Target, a WbuC cupin domain protein from Sphingomonadaceae: MEAIDRTFLETLGRQAAASPRRRQHFNLHTSYADPCQRLVNYLWHDSYIRPHRHSADPKPETLIALQGQMGCIDFDGNGNVVSVVRFGAGSDCAAIIVEPGEWHTVVALTEAAALLEVKAGPFDPSAAKEPALWAAEEGSDAANVYLARLQALFG

Starting binder, a 92-residue minibinder: SSFLLSLSKEELESLKNSIVSILKDLKKEGKPKALFKLIDELFESNPEYFGGSQWALQRAVAEAKDDSPRTNARRFFHNLFAEADQIVDDFQ

Predicted structure:
């Protein structure tokens, strides 16, 4: 039996802090062929995940808060915000479900946050996630301003 | 798999960087099937270091208090998979 405990998350947080993306995921499955794909994702407040969708192999994604507070944002194909949901610590929402093929991202609303992501496998390597062309590129100067705007949607 | 136990920390770091370079090259060449297959093979071919999962590996590394060859090999895989996950983040 293995636990997603404080030590697990602290280790992942240190790796996230050292990464250029300021986030680090960890696969809980032993193979990308596993019929149940699960990962833990740890992100610092300044981690920007470019809005994206999974167009080639669309599946629902369940995102469960493990630590901190996050916001999930859905967009239309032109980059207009369709809905926002706050989840995790300090909210009444423990988890969200991203419907197949939805444009979405997640932002941290606390200094750091962690989530568990669950979706059907096997993982199809040819079905890369599709980045939103209307959204700032990760690592660009515009990314920090855009991230702040997305976080401001939550007050 | 056992040759990792004969490597110094510096040699393990160099080997990790070489494997990471191969993963980055497969990504750049548009070979995602080969990229993900190699990551799976690194795990599947080296079960003696994982205690049954990559999850058990992270715990073993976090709690380790020694620099034994086996602990150093576990740290090598822990760091390697962290970098592999960064490389494939664009796909997942």
């Amino acid at each position: 039996m293995e636990a997603i405990d404080r030590t697990f998350l602290e280790t992942l947080g240190r790796q996230a802090a050292a990464s250029p993306r300021r986030r680090q995921h960890f696969n809980l499955h032993t193979s990308y062929a596993d019929p149940c794909q699960r990962l833990v994702n740890y992100l610092w407040h300044d981690s920007y995940i470019r809005p994206h969708r999974h167009s080639a192999d669309p599946k629902p994604e369940t995102l469960i808060a493990l630590q901190g507070q996050m916001g999930c944002i859905d967009f239309d194909g032109n980059g207009n915000v369709v809905s926002v949901v706050r989840f995790g610590a300090g909210s009444d929402c423990a988890a969200i479900i991203v419907e197949p093929g939805e444009w979405h991202t997640v932002v941290a609303l606390t200094e750091a946050a962690a989530l568990l992501e669950v979706k059907a496998g096997p993982f199809d390597p040819s079905a890369a996630k599709e980045p939103a062309l209307w959204a700032a590129e990760e690592g660009s100067d515009a990314a920090n301003v855009y991230l702040a705007r997305l976080q401001a949607l939550f007050g | 798999s056992s040759f990792l136990l004969s490597l110094s920390k510096e040699e393990l770091e160099s080997l990790k960087n070489s494997i990471v370079s191969i993963l980055k090259d497969l990504k750049k060449e548009g070979k995602p099937k080969a990229l993900f297959k190699l990551i799976d093979e690194l795990f599947e071919s080296n079960p003696e270091y994982f205690g049954g999962s990559q999850w058990a590996l992270q715990r073993a590394v976090a709690e380790a208090k020694d620099d034994s060859p086996r602990t150093n090999a576990r740290r090598f895989f822990h760091n390697l998979f962290a970098e592999a996950d960064q490389i494939v983040d664009d796909f997942q």

The site spans a target helix carrying F8 and T11, a strand from R23 to N27, and loops bearing E2, R21, T30, Y32 and F123. The binder meets it with helices 3, 4 and 5 and its final residue. Nothing here is measured: all structures and effects on binding are computed. Each step changes the reference, the best binder so far.

Step 1. Binder N79 grazes target Q15, while D89 salt-bridges target R21 and R23 and hydrogen-bonds through its backbone to K129. Is N79K with D89N a gain, a loss or a wash?

Prediction: A loss. K79 finds no stable partner, and N89 only rests against R21. Removing the charge beside the arginines probably hurts, though the changes are not separated.

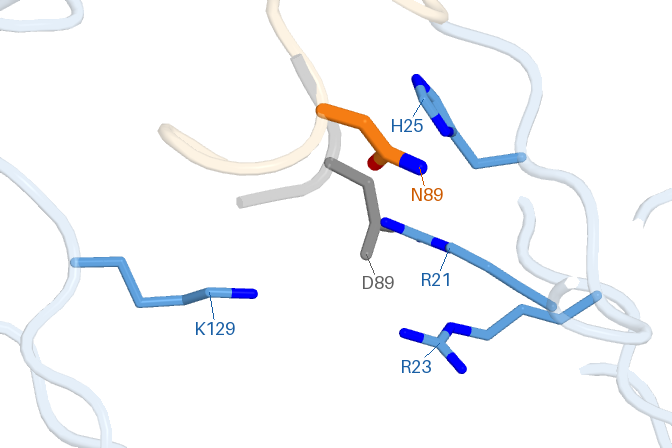
D89N near target R21, R23 and K129, with the old side chain gray, the new one orange and target residues blue. Dashes in these pictures mark polar contacts in a single prediction; the description keeps to bonds found in a majority of the models.

Step 2. Binder F43 lies against target T30, S53 has no lasting contact, and D85 touches target H25 and hydrogen-bonds to N27. Do F43W, S53D and D85S together raise affinity?

Prediction: No, affinity is about unchanged, and the reference stays. W43 only brushes T30, D53 stays free, and S85 keeps H25 but loses N27. A new hydrogen bond from binder D89 to H25 may compensate.

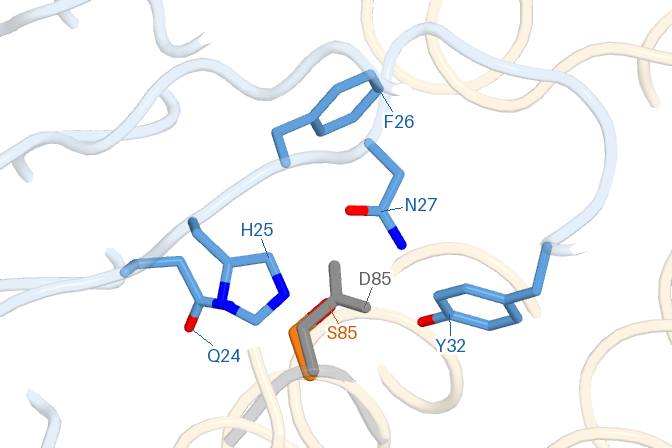
D85S near target H25 and N27.

Step 3. Binder F36, in helix 3, nestles against target Y32, F123 and P125. How would F36Y change the interaction?

Prediction: It would weaken it. Y36 keeps those partners, but binder D40 loses Y32 and D85 loses its bond to target N27. The added hydroxyl probably suits this largely nonpolar patch poorly and disturbs nearby contacts.

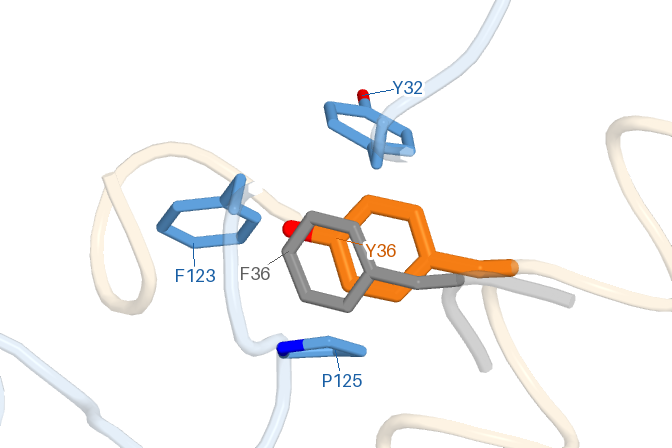
F36Y near target Y32, F123 and P125.

Step 4. Binder F91, at the end of helix 5, rests on target A128. Would F91Y be preferred over the reference?

Prediction: No; neither binds appreciably better, so F91 stays. Y91 keeps A128 and also reaches target F123. This position seems to have room for a hydroxyl without profiting from it.

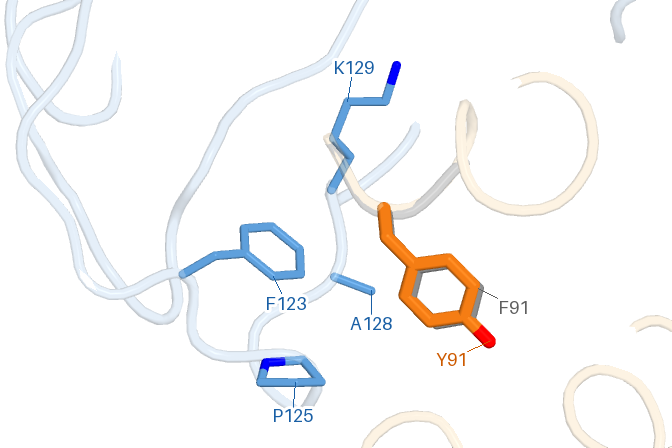
F91Y near target F123 and A128.

Step 5. Binder W55, in helix 4, covers target E2, A3, I4 and L28. Is binding up, down or flat after W55I?

Prediction: Up, and this becomes the reference. I55 keeps E2 and trades the other partners for target F8 and F26. The compact, branched side chain probably fits against these rings better than the broad indole can.

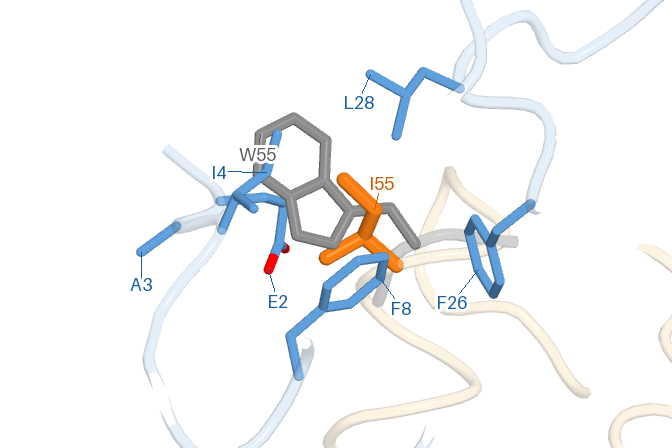
W55I near target E2, F8, F26 and L28.

Step 6. Binder D40 hydrogen-bonds to target S31 and the Y32 backbone, and Q86 to Q24 and the R23 backbone. Binder Q92 bonds to target H25, N27 and Y32 and leans on F123. True or false: D40G, Q86M and Q92N together would favor binding.

Prediction: False; they would strongly disfavor it. G40 merely skims target T30, M86 touches Q24 and H25 without hydrogen bonds, and N92 swaps its partners for a backbone bond to target H54. Dismantling so much of the polar network is the likely cause, with no single change isolated.

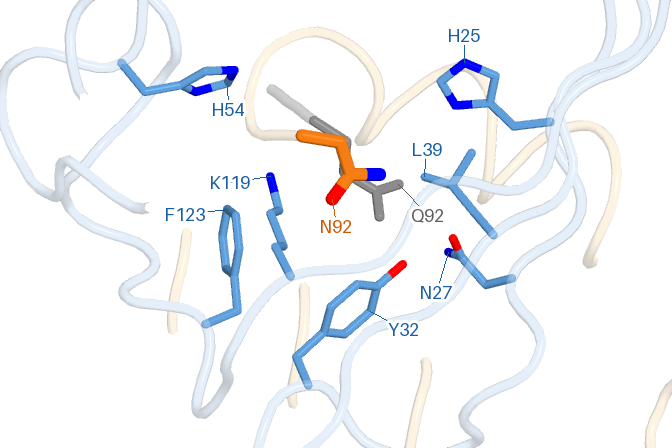
Q92N near target H25, N27, Y32 and H54.

Step 7. Binder K28, in helix 2, makes no lasting target contact, and D85 still meets target H25 and N27. Gain, loss or wash for K28E with D85N?

Prediction: A gain, and both carry forward. E28 remains unengaged, while N85 keeps the old contacts and adds a hydrogen bond to the H25 backbone. An amide can donate to a backbone carbonyl where a carboxylate cannot, which may explain the gain, though E28 could contribute.

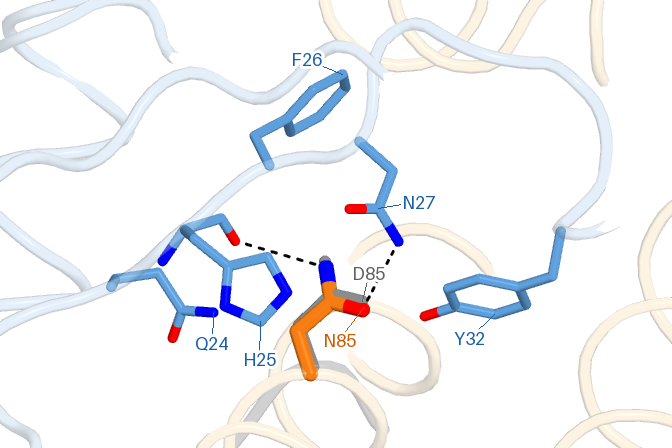
D85N near target H25 and N27.

Step 8. Binder F36 sits on target Y32, F123 and P125, and Q86 hydrogen-bonds to R21, R23 and Q24. Does F36M with Q86L improve affinity?

Prediction: No, it sharply reduces affinity. M36 retains its partners, but L86 only grazes target S19, R21 and Q24. Leucine's side chain cannot hydrogen-bond, making position 86 the likelier culprit, although M36 may share the cost.

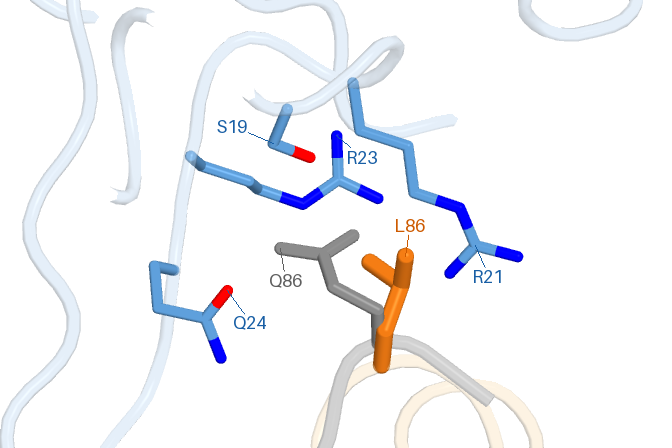
Q86L near target S19, R21, R23 and Q24.

Step 9. Binder P47 has no steady partner, Q54 lies on target F26, and A62 just reaches target T7. How would P47R, Q54L and A62V affect the interaction?

Prediction: They would strengthen it, and all three enter the reference. R47 hydrogen-bonds to target T30, L54 spans F26 and T30, and V62 meets T11. Added nonpolar packing and arginine's reach plausibly extend the interface, but their shares are unknown.

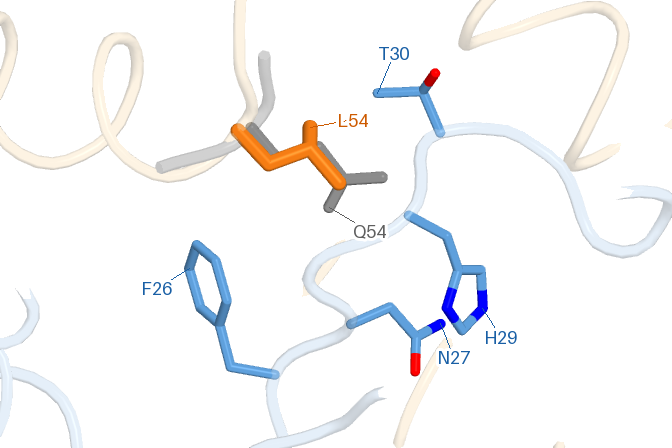
Q54L near target F26 and T30.

Step 10. Binder S53 brushes target E2, R59 salt-bridges it, and Q92 bonds to target H25 while resting on Y32 and F123. Would a variant with S53A, R59M and Q92N be preferred?

Prediction: No, the reference binds far better. A53 still brushes E2, M59 exchanges the salt bridge for contact with target T7, and N92 makes only glancing contacts. Asparagine may be too short to stand in for glutamine here, but the lost charge pair could also matter.

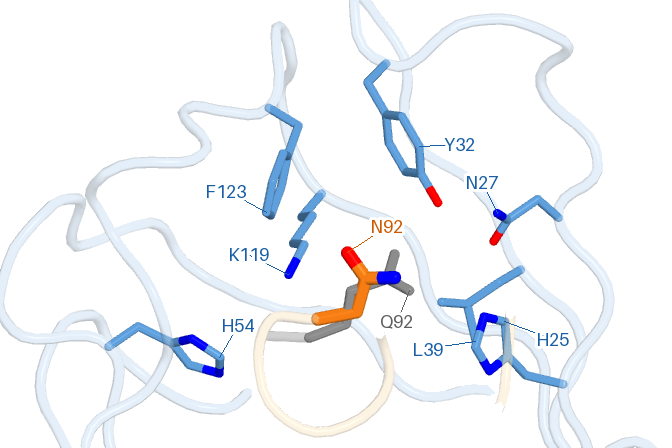
Q92N near target H25, Y32 and F123.

Step 11. Binder A56 lightly touches target E2, and F91 rests on target A128. Up, down or flat: binding after A56P and F91L?

Prediction: Flat, so neither is kept. P56 settles against E2, and L91 holds A128 while bonding backbone to backbone with target K129. Losses elsewhere, including binder D90's salt bridge to target R21, may offset these additions.

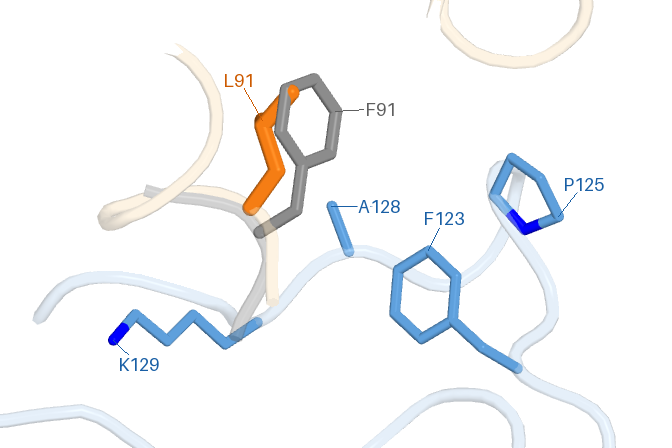
F91L near target A128 and K129.

Step 12. Binder F36 still contacts target Y32, F123 and P125. True or false: F36L would favor binding.

Prediction: False; binding would be essentially unaffected, and F36 stays. L36 reaches the same residues. Taken with F36Y, this suggests that the patch needs nonpolar bulk more than an aromatic ring.

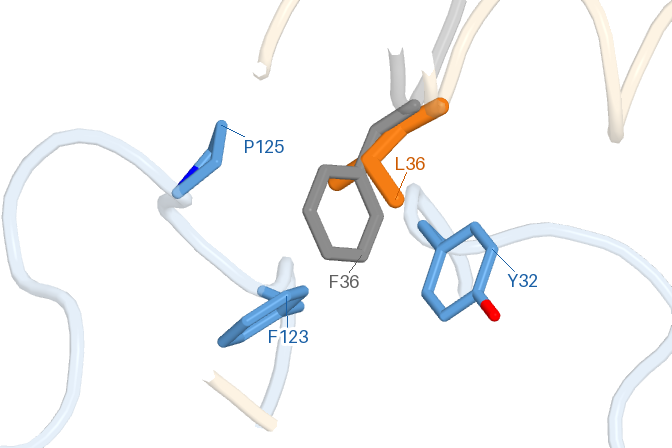
F36L near target Y32, F123 and P125.

Step 13. Binder N85 hydrogen-bonds to target N27 and the H25 backbone, and Q86 to R21, Q24 and the R23 backbone. Is N85D with Q86N a gain, a loss or a wash?

Prediction: A large loss. D85 bonds to N27 but gives up the H25 backbone, and N86 retains only its bond to Q24. The shorter amide at 86 probably cannot reach the arginines, and undoing D85N may add to the cost.

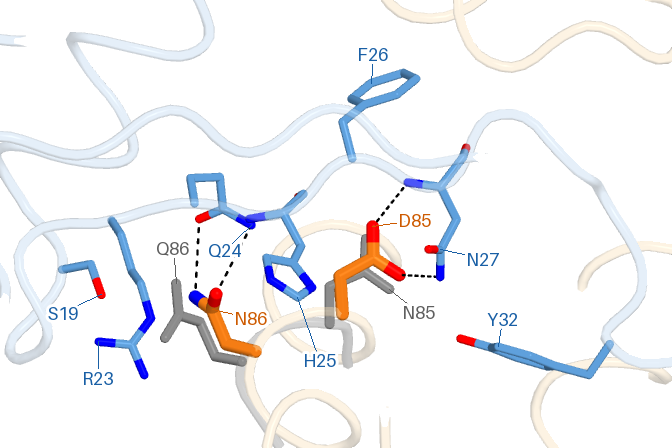
N85D and Q86N near target R23, Q24, H25 and N27.

Step 14. Binder R47 hydrogen-bonds to target T30, and F91 contacts target A128. Does R47K with F91P increase affinity?

Prediction: No, it reduces affinity. K47 loses T30, and P91 moves to target H25, L39 and N41. Binder D89 and Q92 lose their bonds to target K129 and H25, respectively. Proline may redirect the chain's end, though the lost T30 bond could also count.

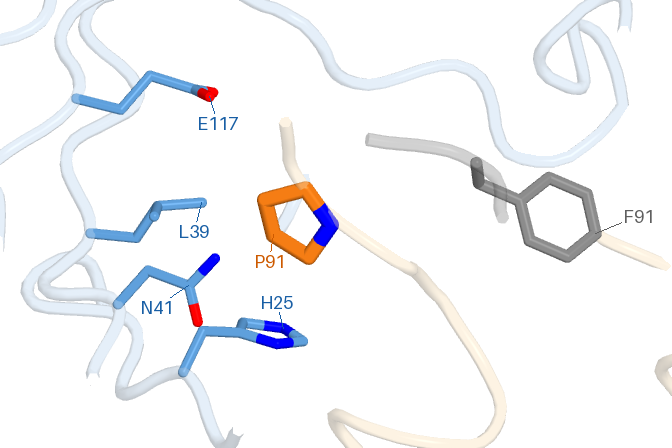
F91P near target H25, L39 and N41, with the old binder laid onto the new pose.

Step 15. Binder A56 makes only slight contact with target E2. What would A56S do to the interaction?

Prediction: It likely wouldn't change it, and A56 stays. S56 hydrogen-bonds to E2, but a bond near the target's chain end may do little more than replace one with water.

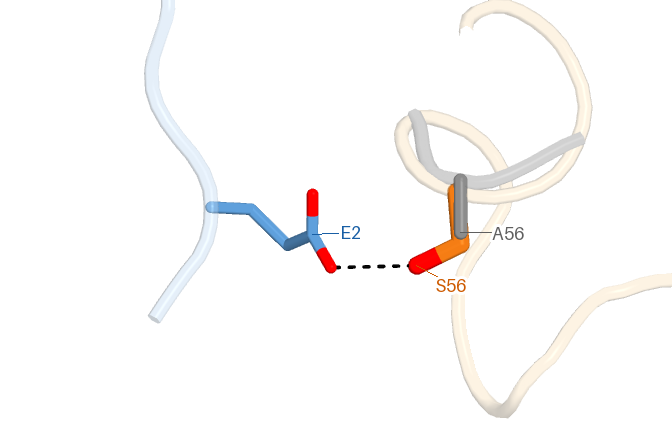
A56S near target E2.

Step 16. Binder F36 lies on target Y32, F123 and P125, S53 skims E2, and I55 contacts E2, F8, F26 and L28. Would F36Y, S53N and I55D together be preferred over the reference?

Prediction: No, the reference binds much better. Y36 keeps its partners, N53 grazes target E2 and T30, and D55 abandons the nonpolar residues while placing negative charge beside E2. Lost packing and repulsion probably compound the penalty F36Y shows alone.

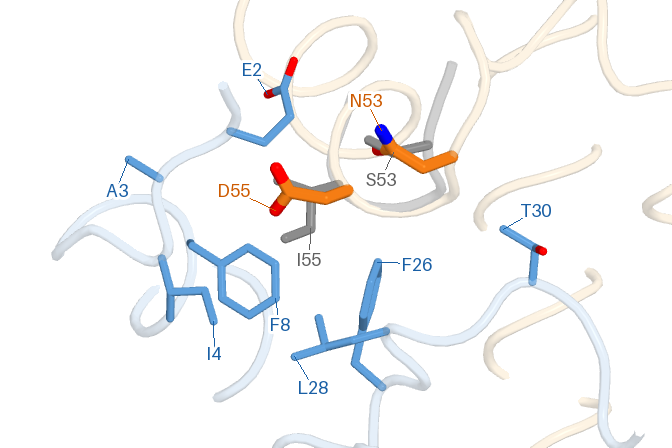
I55D and S53N near target E2, F8, F26 and T30.

The best design comes from step 9 and carries K28E, P47R, Q54L, W55I, A62V and D85N. It is predicted to bind far better than the start, with a confidently modelled interface.

Final binder: SSFLLSLSKEELESLKNSIVSILKDLKEEGKPKALFKLIDELFESNREYFGGSLIALQRAVVEAKDDSPRTNARRFFHNLFAEANQIVDDFQ

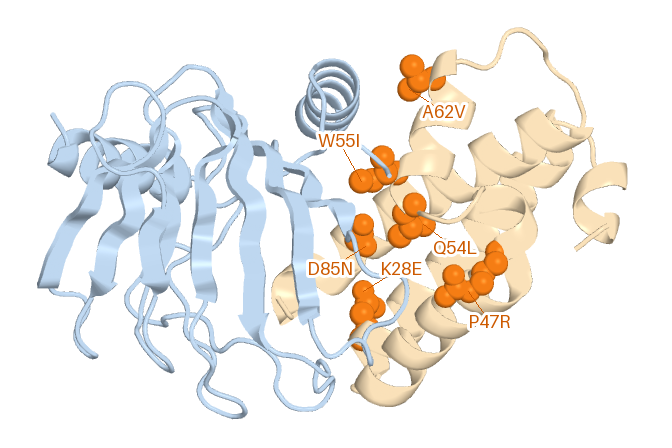
The final complex, with the target pale blue, the binder pale orange and side chains that differ from the start as orange spheres.

The predictions favor nonpolar side chains on two target patches: phenylalanine or leucine at binder 36 against Y32, F123 and P125, and isoleucine at 55 against F8 and F26. L54, V62 and R47, favored as a group, extend the contact to target T11 and T30.

Along the target's R21 to N27 stretch, they favor polar side chains of suitable reach: asparagine at binder 85, glutamine at 86 and 92, and aspartate at 89 beside the arginines. The best design also keeps binder D40 against target Y32 and R59 paired with target E2. These preferences rest on combined changes and are less certain individually.

Binder 56 tolerates serine or proline, and 91 tyrosine or leucine, without predicted gain. The predictions argue against tyrosine at 36 and, more tentatively, against acid at 55, proline at 91, loss of the charge at 89, and shortening either glutamine or making 86 nonpolar.